User: The target is a peptidase-like protein from Emdodecavirus: MHTYLVDILDVPDAEAAAGKWFGEFPLITVHGDNLHITLDIDFGRPSPTVKFFASLFKVTEEQIQMRVLKRF
The starting antibody Fv is: VH: EVQLVESGGGLVQPGGSLRLSCAASGFTFSNHAMSWVRQAPGKGLEWVSLINTRGGTKYADSVKGRFIISRDNSKNTLYLQMNSLRAEDTAVYYCARQVIPGILDVWGQGTTVTVSS VL: DIQLTQSPSFLSASVGDRVTITCRASQGVGYDLAWYQQKPGKAPKLLIYGAESLQSGVPSRFSGSGSGTEFKLTISSLQPEDFATYYCQQSNENRPITFGQGTRLEIK

The predicted pose of the binder on its target:
């Protein structure tokens, strides 16, 4: 089990995007045009997860930054 | 280890009620949306209901108005109150953890509900 | 609601065969597609998420591909323990979660 931070940069209408996914993640917050997301997950590989989040938020993969903070 | 354990299944007559429980352990329960998924004998999987981390709920049309999903984060427990039960509600009921939107990564072993005269 | 149609519904194959199961969505779902394996008497097990990402602990002989409306699950060299029913599943945005009808895979 890992705690991930996902930063999504330059999201069109970031407030609406955060509202759409409200309650679907442990935390999702808006900072300017950016989204900050925390989640607890086991991923096989970070790269396919970047593609998934890019598709989910309708942004490019270059707009996604993902880091692992905590392992159990 | 991450575990989900369902309970509360049984035999009930049409029109009756039953309450299912799902005990969660090994993870931060309050951080995850949770679903109920059912499987009628010899049939495929059917999503029933979801409750998100903030208490928001969604239901399949087949159960809307009859089933109530809830959670008690202080007890790490998910519930499904089933009312006005029908024969077509006969199934194994699984609870499942959502890891990211639409992805159910951990499932319980299921509890069986039989609705029969 | 988004309907998922799997093909074939039933498949018989030999150990060592390459097996492909197709899932077709009635509307585009991006990469919002997961695959589950279910053995008789057991709960489903997540295999693939995000169309192509392997869940932790899933053997590398399993792979997923596709986007939009057509997706495939491939087992590159079928093993005896792969006898199961396979389900695709989507949850496009604000729509209900839906599962495909399942593909039952039998060995020989």
């Amino acid at each position: 089990m890992h705690t991930y931070l996902v930063d999504i940069l330059d999201v069109p209408d970031a407030e609406a995007a955060a509202g759409k996914w409200f309650g679907e993640f442990p935390l999702i917050t808006v900072h300017g045009d950016n989204l900050h997301i925390t989640l607890d997950i086991d991923f096989g590989r970070p790269s396919p997860t970047v593609k998934f989040f890019a598709s989910l938020f309708k942004v490019t993969e270059e707009q996604i930054q993902m880091r692992v903070l905590k392992r159990f | 280890e991450v575990q989900l354990v369902e309970s509360g299944g049984g035999l009930v007559q049409p029109g009756g009620s039953l309450r299912l429980s799902c005990a969660a352990s090994g993870f931060t329960f309050s951080n995850h949306a949770m679903s109920w998924v059912r499987q009628a004998p010899g049939k495929g999987l059917e999503w029933v209901s979801l409750i998100n981390t903030r208490g928001g709920t969604k239901y399949a049309d087949s159960v809307k108005g009859r089933f109530i999903i809830s959670r008690d984060n202080s007890k790490n427990t998910l519930y499904l109150q089933m009312n006005s039960l029908r024969a077509e509600d006969t199934a194994v009921y699984y609870c499942a953890r959502q890891v990211i939107p639409g992805i159910l990564d951990v499932w319980g072993q299921g509890t069986t509900v039989t609705v029969s005269s | 609601d988004i309907q998922l149609t799997q093909s074939p519904s039933f498949l018989s194959a030999s150990v060592g065969d390459r097996v492909t199961i197709t899932c077709r969505a009635s509307q585009g779902v991006g990469y919002d597609l997961a695959w589950y394996q279910q053995k008789p008497g057991k709960a489903p097990k997540l295999l693939i998420y995000g169309a192509e990402s392997l869940q932790s602990g899933v053997p590398s002989r399993f792979s997923g591909s596709g986007s939009g409306t057509e997706f495939k699950l491939t087992i590159s060299s079928l093993q005896p323990e792969d006898f199961a029913t396979y389900y695709c599943q989507q949850s496009n945005e604000n729509r209900p979660i839906t599962f495909g009808q399942g593909t039952r895979l039998e060995i020989k």
How does it sit?

Model: All structures and binding outcomes here are computed, not measured. Numbering is sequential along each chain; residues without VH or VL are the target's.

VH CDR3 lies against hydrophobic W21, F25, I41, F43 and F52, and VH CDR2 meets F22 and G23. VL forms salt bridges with K20, K51 and K58.

User: VH R54 packs on F22, VH I103 has no steady contact, and VL Y31 contacts K51 and S55. Does VH R54K with VH I103V and VL Y31P beat the start?

Model: No, predicted binding is about equal. The lysine keeps F22, the valine makes no steady contact, and the proline retains only packing on S55. The tyrosine's other contacts seem dispensable.

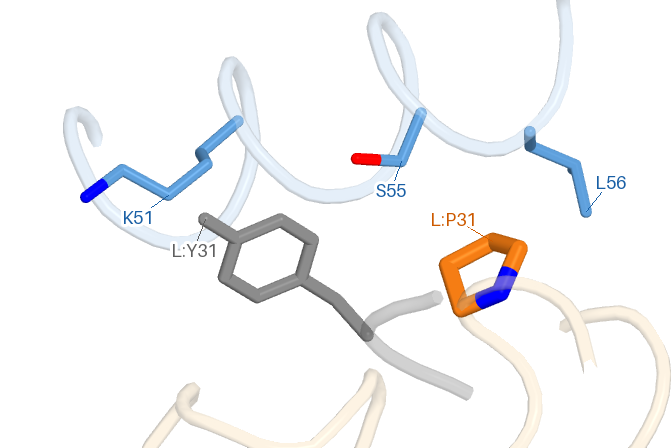
VL Y31P beside target K51, S55 and L56, with the old side chain gray, the new orange and target residues blue. These views use one predicted model apiece and draw its polar contacts as dashes; the text follows the consensus of the predictions, so the two can differ.

User: VL E52 pairs with K51. What impact does VL E52D have, together with VH R54L at the F22 contact?

Model: Predicted strength is essentially unaffected. Aspartate keeps the salt bridge and leucine packs on F22 and G23, so arginine's charge appears unnecessary here.

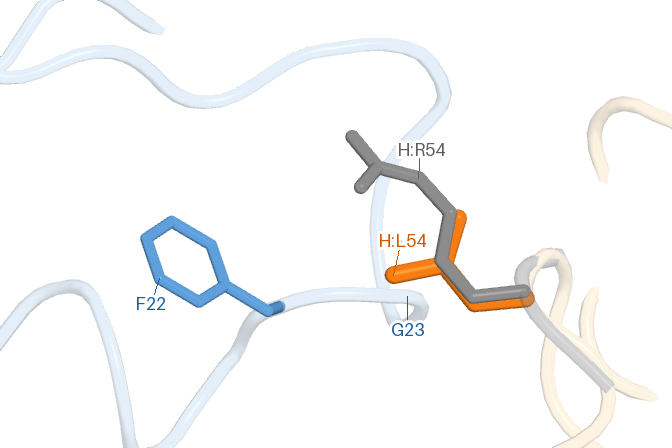
VH R54L beside target F22 and G23.

User: VH P101 packs on W21 and F25; VL E93 pairs with K20 and K58. Is binding impaired by VH P101M with VL E93W?

Model: Yes, in the prediction. Methionine adds E24 and L56, and tryptophan packs on K20, W21 and E24. Losing the salt bridges may outweigh that packing, though either mutation could be responsible.

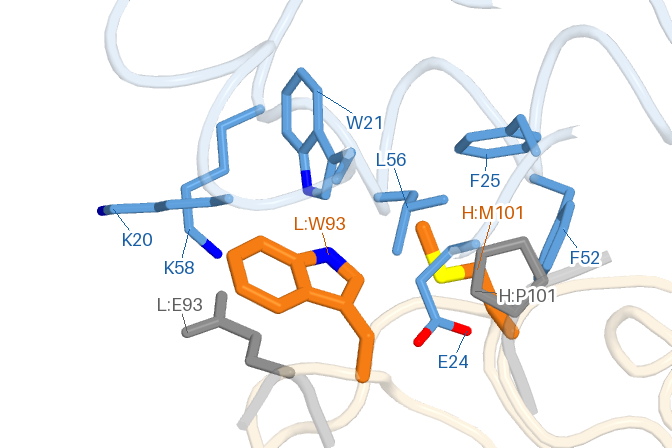
VH P101M and VL E93W among target K20, W21, E24, F25 and K58.

User: VL D32 only grazes F52 and L56. Will VL D32L bind worse?

Model: No, it is predicted to bind better and becomes the current lead. Leucine packs on F52, S55 and L56, probably suiting this greasy helix face better than a carboxylate that prefers water.

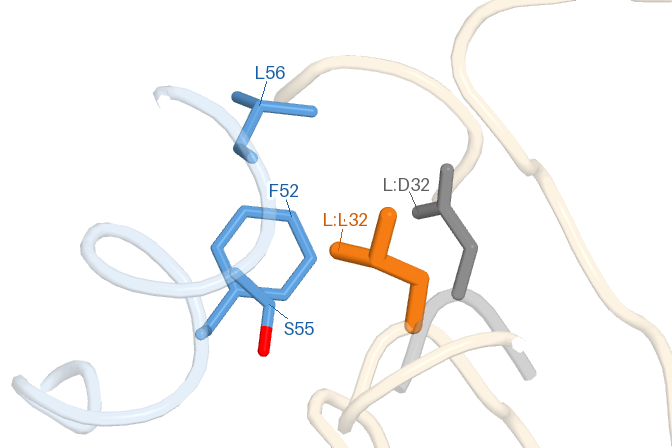
VL D32L beside target F52, S55 and L56.

User: VH I100 now contacts F25, L39 and F52, while VL S56 brushes D42, F43 and G44. Where does VH I100L with VL S56Y stand?

Model: Ahead in predicted binding, so both carry forward. Leucine packs on L39, I41 and F52, and neighboring VH P101 gains F52. The tyrosine has no steady contact, making leucine's fit the likelier, though unisolated, cause.

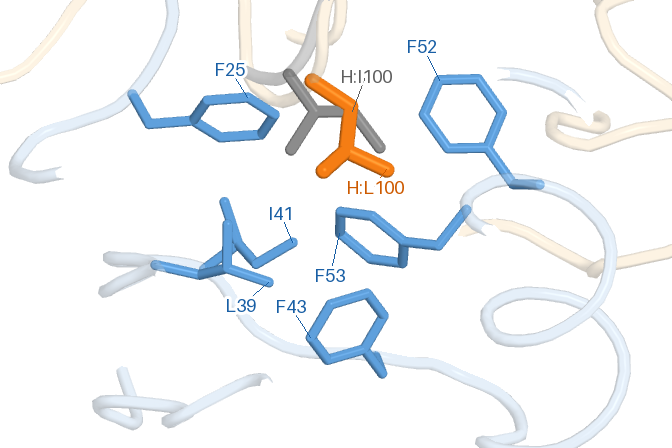
VH I100L among target F25, L39, I41 and F52.

User: VH T53 hydrogen-bonds to G23; VL Y56 and VL N92 lack steady contacts. What would you anticipate from VH T53I, VL N92D and the reversion VL Y56S?

Model: A predicted improvement, and the lead takes all three. Isoleucine keeps the backbone-to-backbone bond with G23 and trades threonine's other bond for packing on F25 and P26. Aspartate pairs with K58, serine touches G44, and VH R54 gains hydrogen bonds to the F22 and P26 backbone. Any of these could contribute.

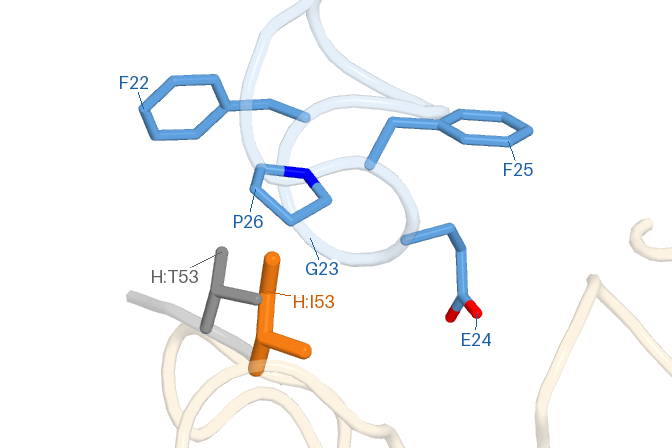
VH T53I beside target G23, F25 and P26.

User: VH V99 packs on P46; VL I97 has no steady contact. Claim: VH V99Y with VL I97R beats the current lead. Agree?

Model: Disagree; predicted binding is far worse. Tyrosine reaches I41 and the P46 backbone, and arginine pairs with E24, but VH L100 loses I41 and VH I103 loses P46. A bulky new side chain may disturb how CDR3 sits.

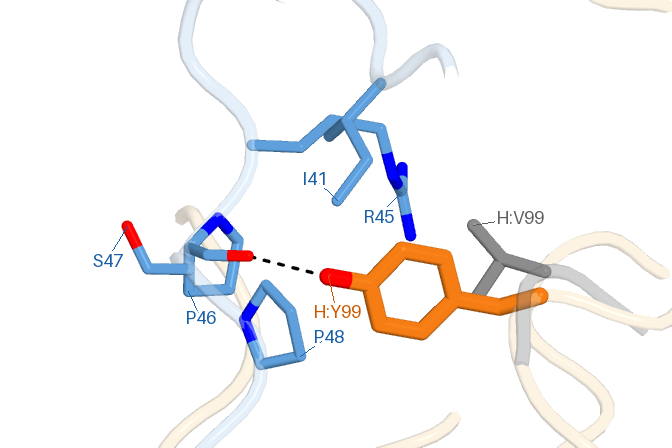
VH V99Y beside target I41, R45 and P46.

User: VH I53 packs on G23, F25 and P26, VH R54 bonds to the target backbone, and VL G30 skims S55. What do VH I53L, VH R54A and VL G30E do?

Model: Predicted strength decreases. Glutamate gains S55 and a salt bridge to K58, but leucine swaps F25 for E24, and alanine retains only F22 packing. The VH CDR2 losses plausibly dominate.

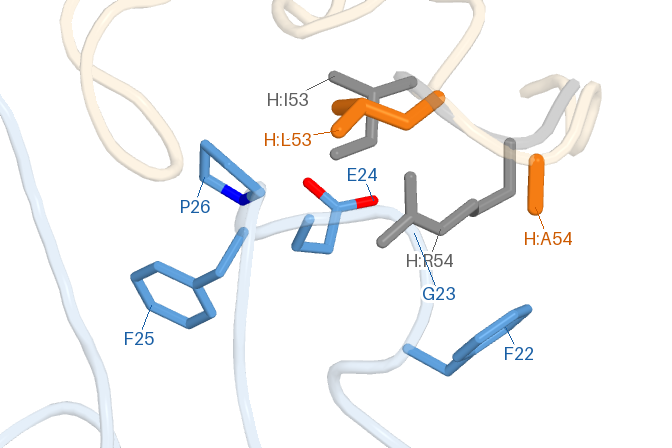
VH I53L and VH R54A beside target F22, G23, F25 and P26.

User: VH N31 packs on P26. Does VH N31Y with VH R54A, again removing the backbone-binding arginine, impair binding?

Model: Yes, the model has it weaker. Tyrosine hardly reaches P26, and alanine keeps only F22. Both alanine variants decline, which implicates that mutation without isolating it.

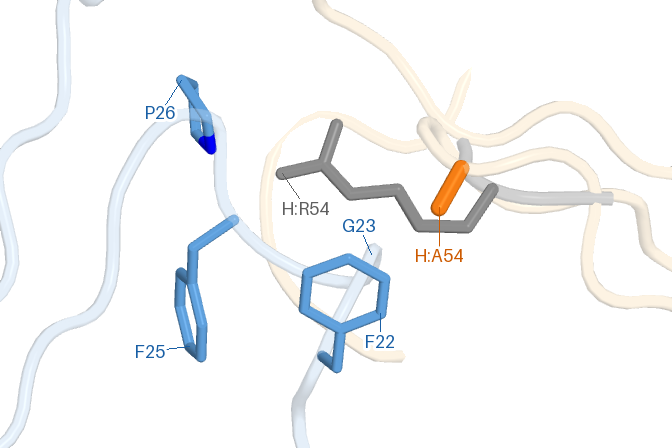
VH R54A beside target F22, G23 and P26.

User: VH I53 and VH R54 cover the stretch from F22 to P26; VH P101 contacts W21, F25, F52 and L56. Will VH I53V, VH R54F and VH P101Y bind worse?

Model: No, about equally by prediction. Valine keeps the G23 backbone bond and P26, while tyrosine exchanges F25 for E24. Phenylalanine covers F22, G23 and P26, suggesting that bulk can replace arginine's hydrogen bonds.

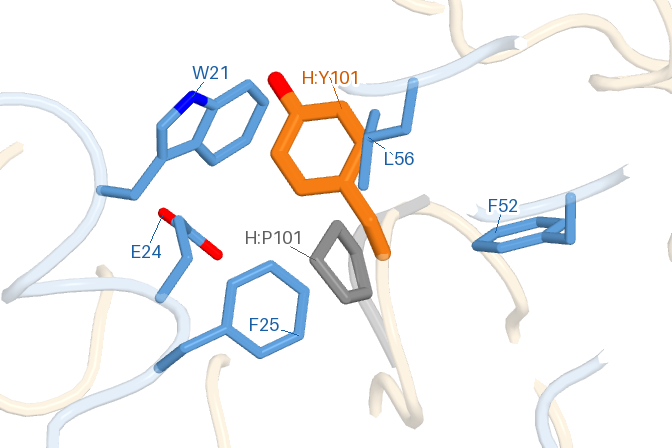
VH P101Y among target W21, E24, F25, F52 and L56.

User: VH I53 sits on G23, F25 and P26, VH L100 on I41, P48 and F52, and VL Y31 on K51 and S55. Where does VH I53M with VH L100K and VL Y31F stand?

Model: Far behind in the prediction, with no reliable pose from which to read contacts. Burying lysine's charge in a hydrophobic patch is a plausible but unconfirmed cause.

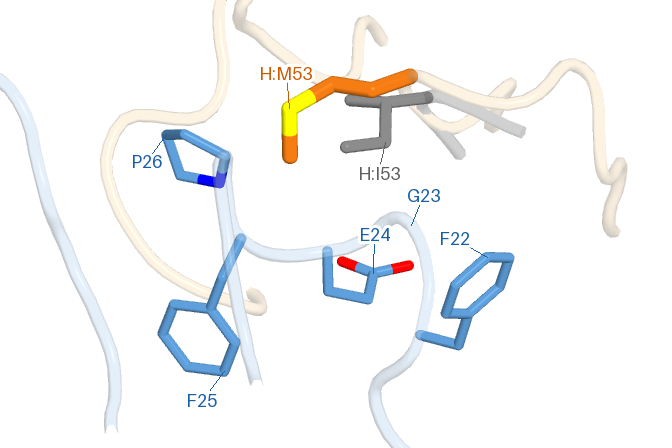
VH I53M with target G23, F25 and P26.

User: VH Q98 hydrogen-bonds to E24, and VH V99 packs on P46. What would you expect from VH Q98E with VH V99Y?

Model: A computed improvement, and both join the lead. Tyrosine packs on I41, R45 and P46 and bonds to the D42 backbone. Glutamate sits near like-charged E24, so its contacts explain no gain. The earlier decline with this tyrosine may therefore reflect VL I97R, although its partner here could also matter.

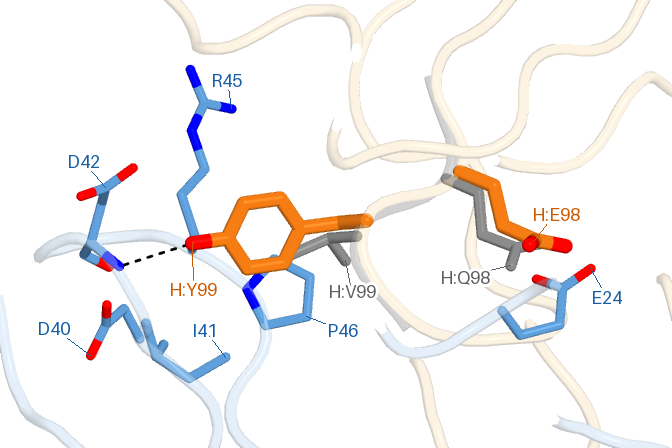
VH Q98E and VH V99Y among target E24, I41, D42, R45 and P46.

User: VH I53 still packs on G23, F25 and P26. Claim: VH I53F is the better binder. Agree?

Model: Disagree; it is modelled as about equal. The ring keeps those contacts and adds E24, but VH N31 loses P26 and VH L100 loses L39, perhaps cancelling any benefit.

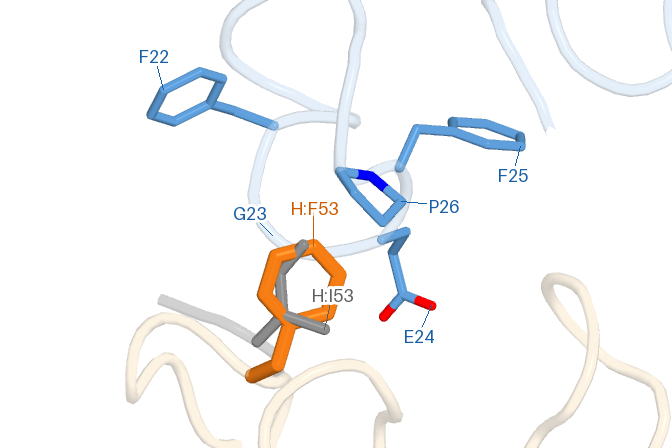
VH I53F beside target G23, E24, F25 and P26.

User: VH A33 grazes E24, and VL N94 grazes K20. How do VH A33K and VL N94W affect binding?

Model: Predicted strength barely changes. Lysine pairs with E24 and tryptophan packs on K20, but VH P101 loses W21, E24 and F52, possibly offsetting them.

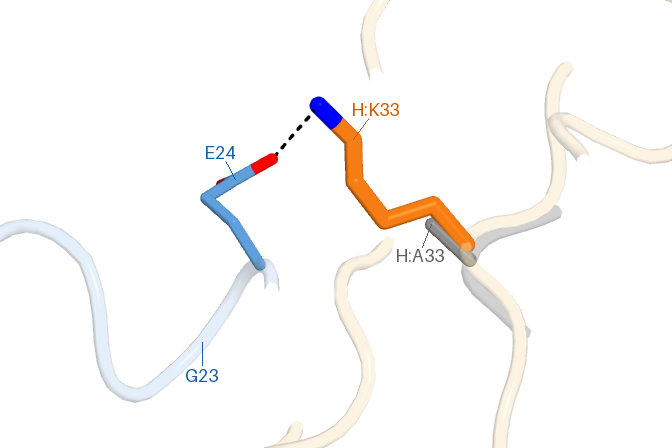
VH A33K beside target G23 and E24.

User: Does VL N94L alone, at that faint K20 contact, impair binding?

Model: No, predicted binding is preserved, and the lead stands. Leucine packs on K20, W21 and E24; the contacts don't explain why this brings no gain.

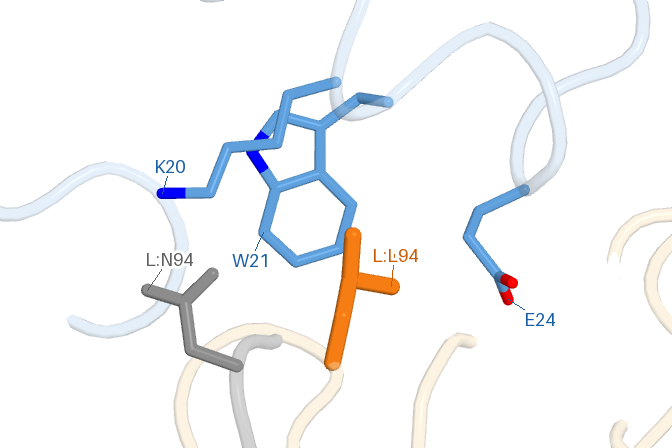
VL N94L beside target K20, W21 and E24, with the old binder laid onto the new pose.

User: Which design is best overall?

Model: The one carrying VH T53I, VH Q98E, VH V99Y, VH I100L, VL D32L and VL N92D. It has a confident modelled interface and is predicted to bind far better than the start.
Its sequence is: VH: EVQLVESGGGLVQPGGSLRLSCAASGFTFSNHAMSWVRQAPGKGLEWVSLINIRGGTKYADSVKGRFIISRDNSKNTLYLQMNSLRAEDTAVYYCAREYLPGILDVWGQGTTVTVSS VL: DIQLTQSPSFLSASVGDRVTITCRASQGVGYLLAWYQQKPGKAPKLLIYGAESLQSGVPSRFSGSGSGTEFKLTISSLQPEDFATYYCQQSDENRPITFGQGTRLEIK

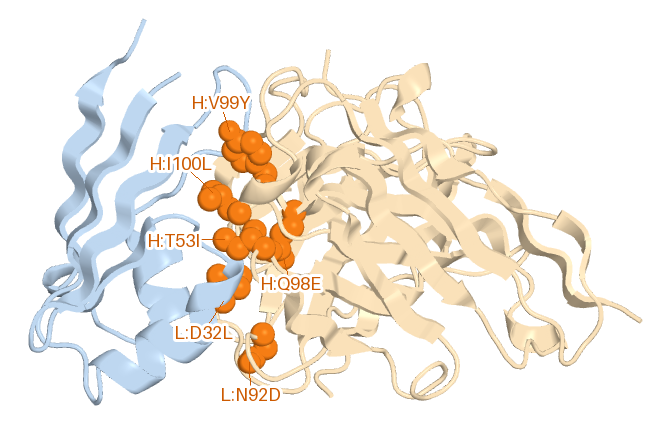
The final complex, with the target pale blue, the binder pale orange and side chains differing from the start as orange spheres.

User: What does this target want from a binder?

Model: The predictions favor hydrophobic packing around F52. Leucine at VL 32, against F52 and L56, is the only isolated gain. Leucine at VH 100 and proline at VH 101 extend that cover to L39, W21 and F25, while tyrosine at VH 99, alongside VH E98, covers I41, R45 and P46.

They also favor a hydrophobic VH 53 keeping its backbone bond to G23, a large VH 54 over F22, and acidic VL 52 and VL 93 facing K51 and K58.

Avoid aspartate at VL 32. Since they appear only in combinations, the other warnings are less certain: lysine at VH 100, arginine at VL 97, alanine at VH 54, and VH P101M with VL E93W. Extra bulk at VL 94 brings no predicted benefit.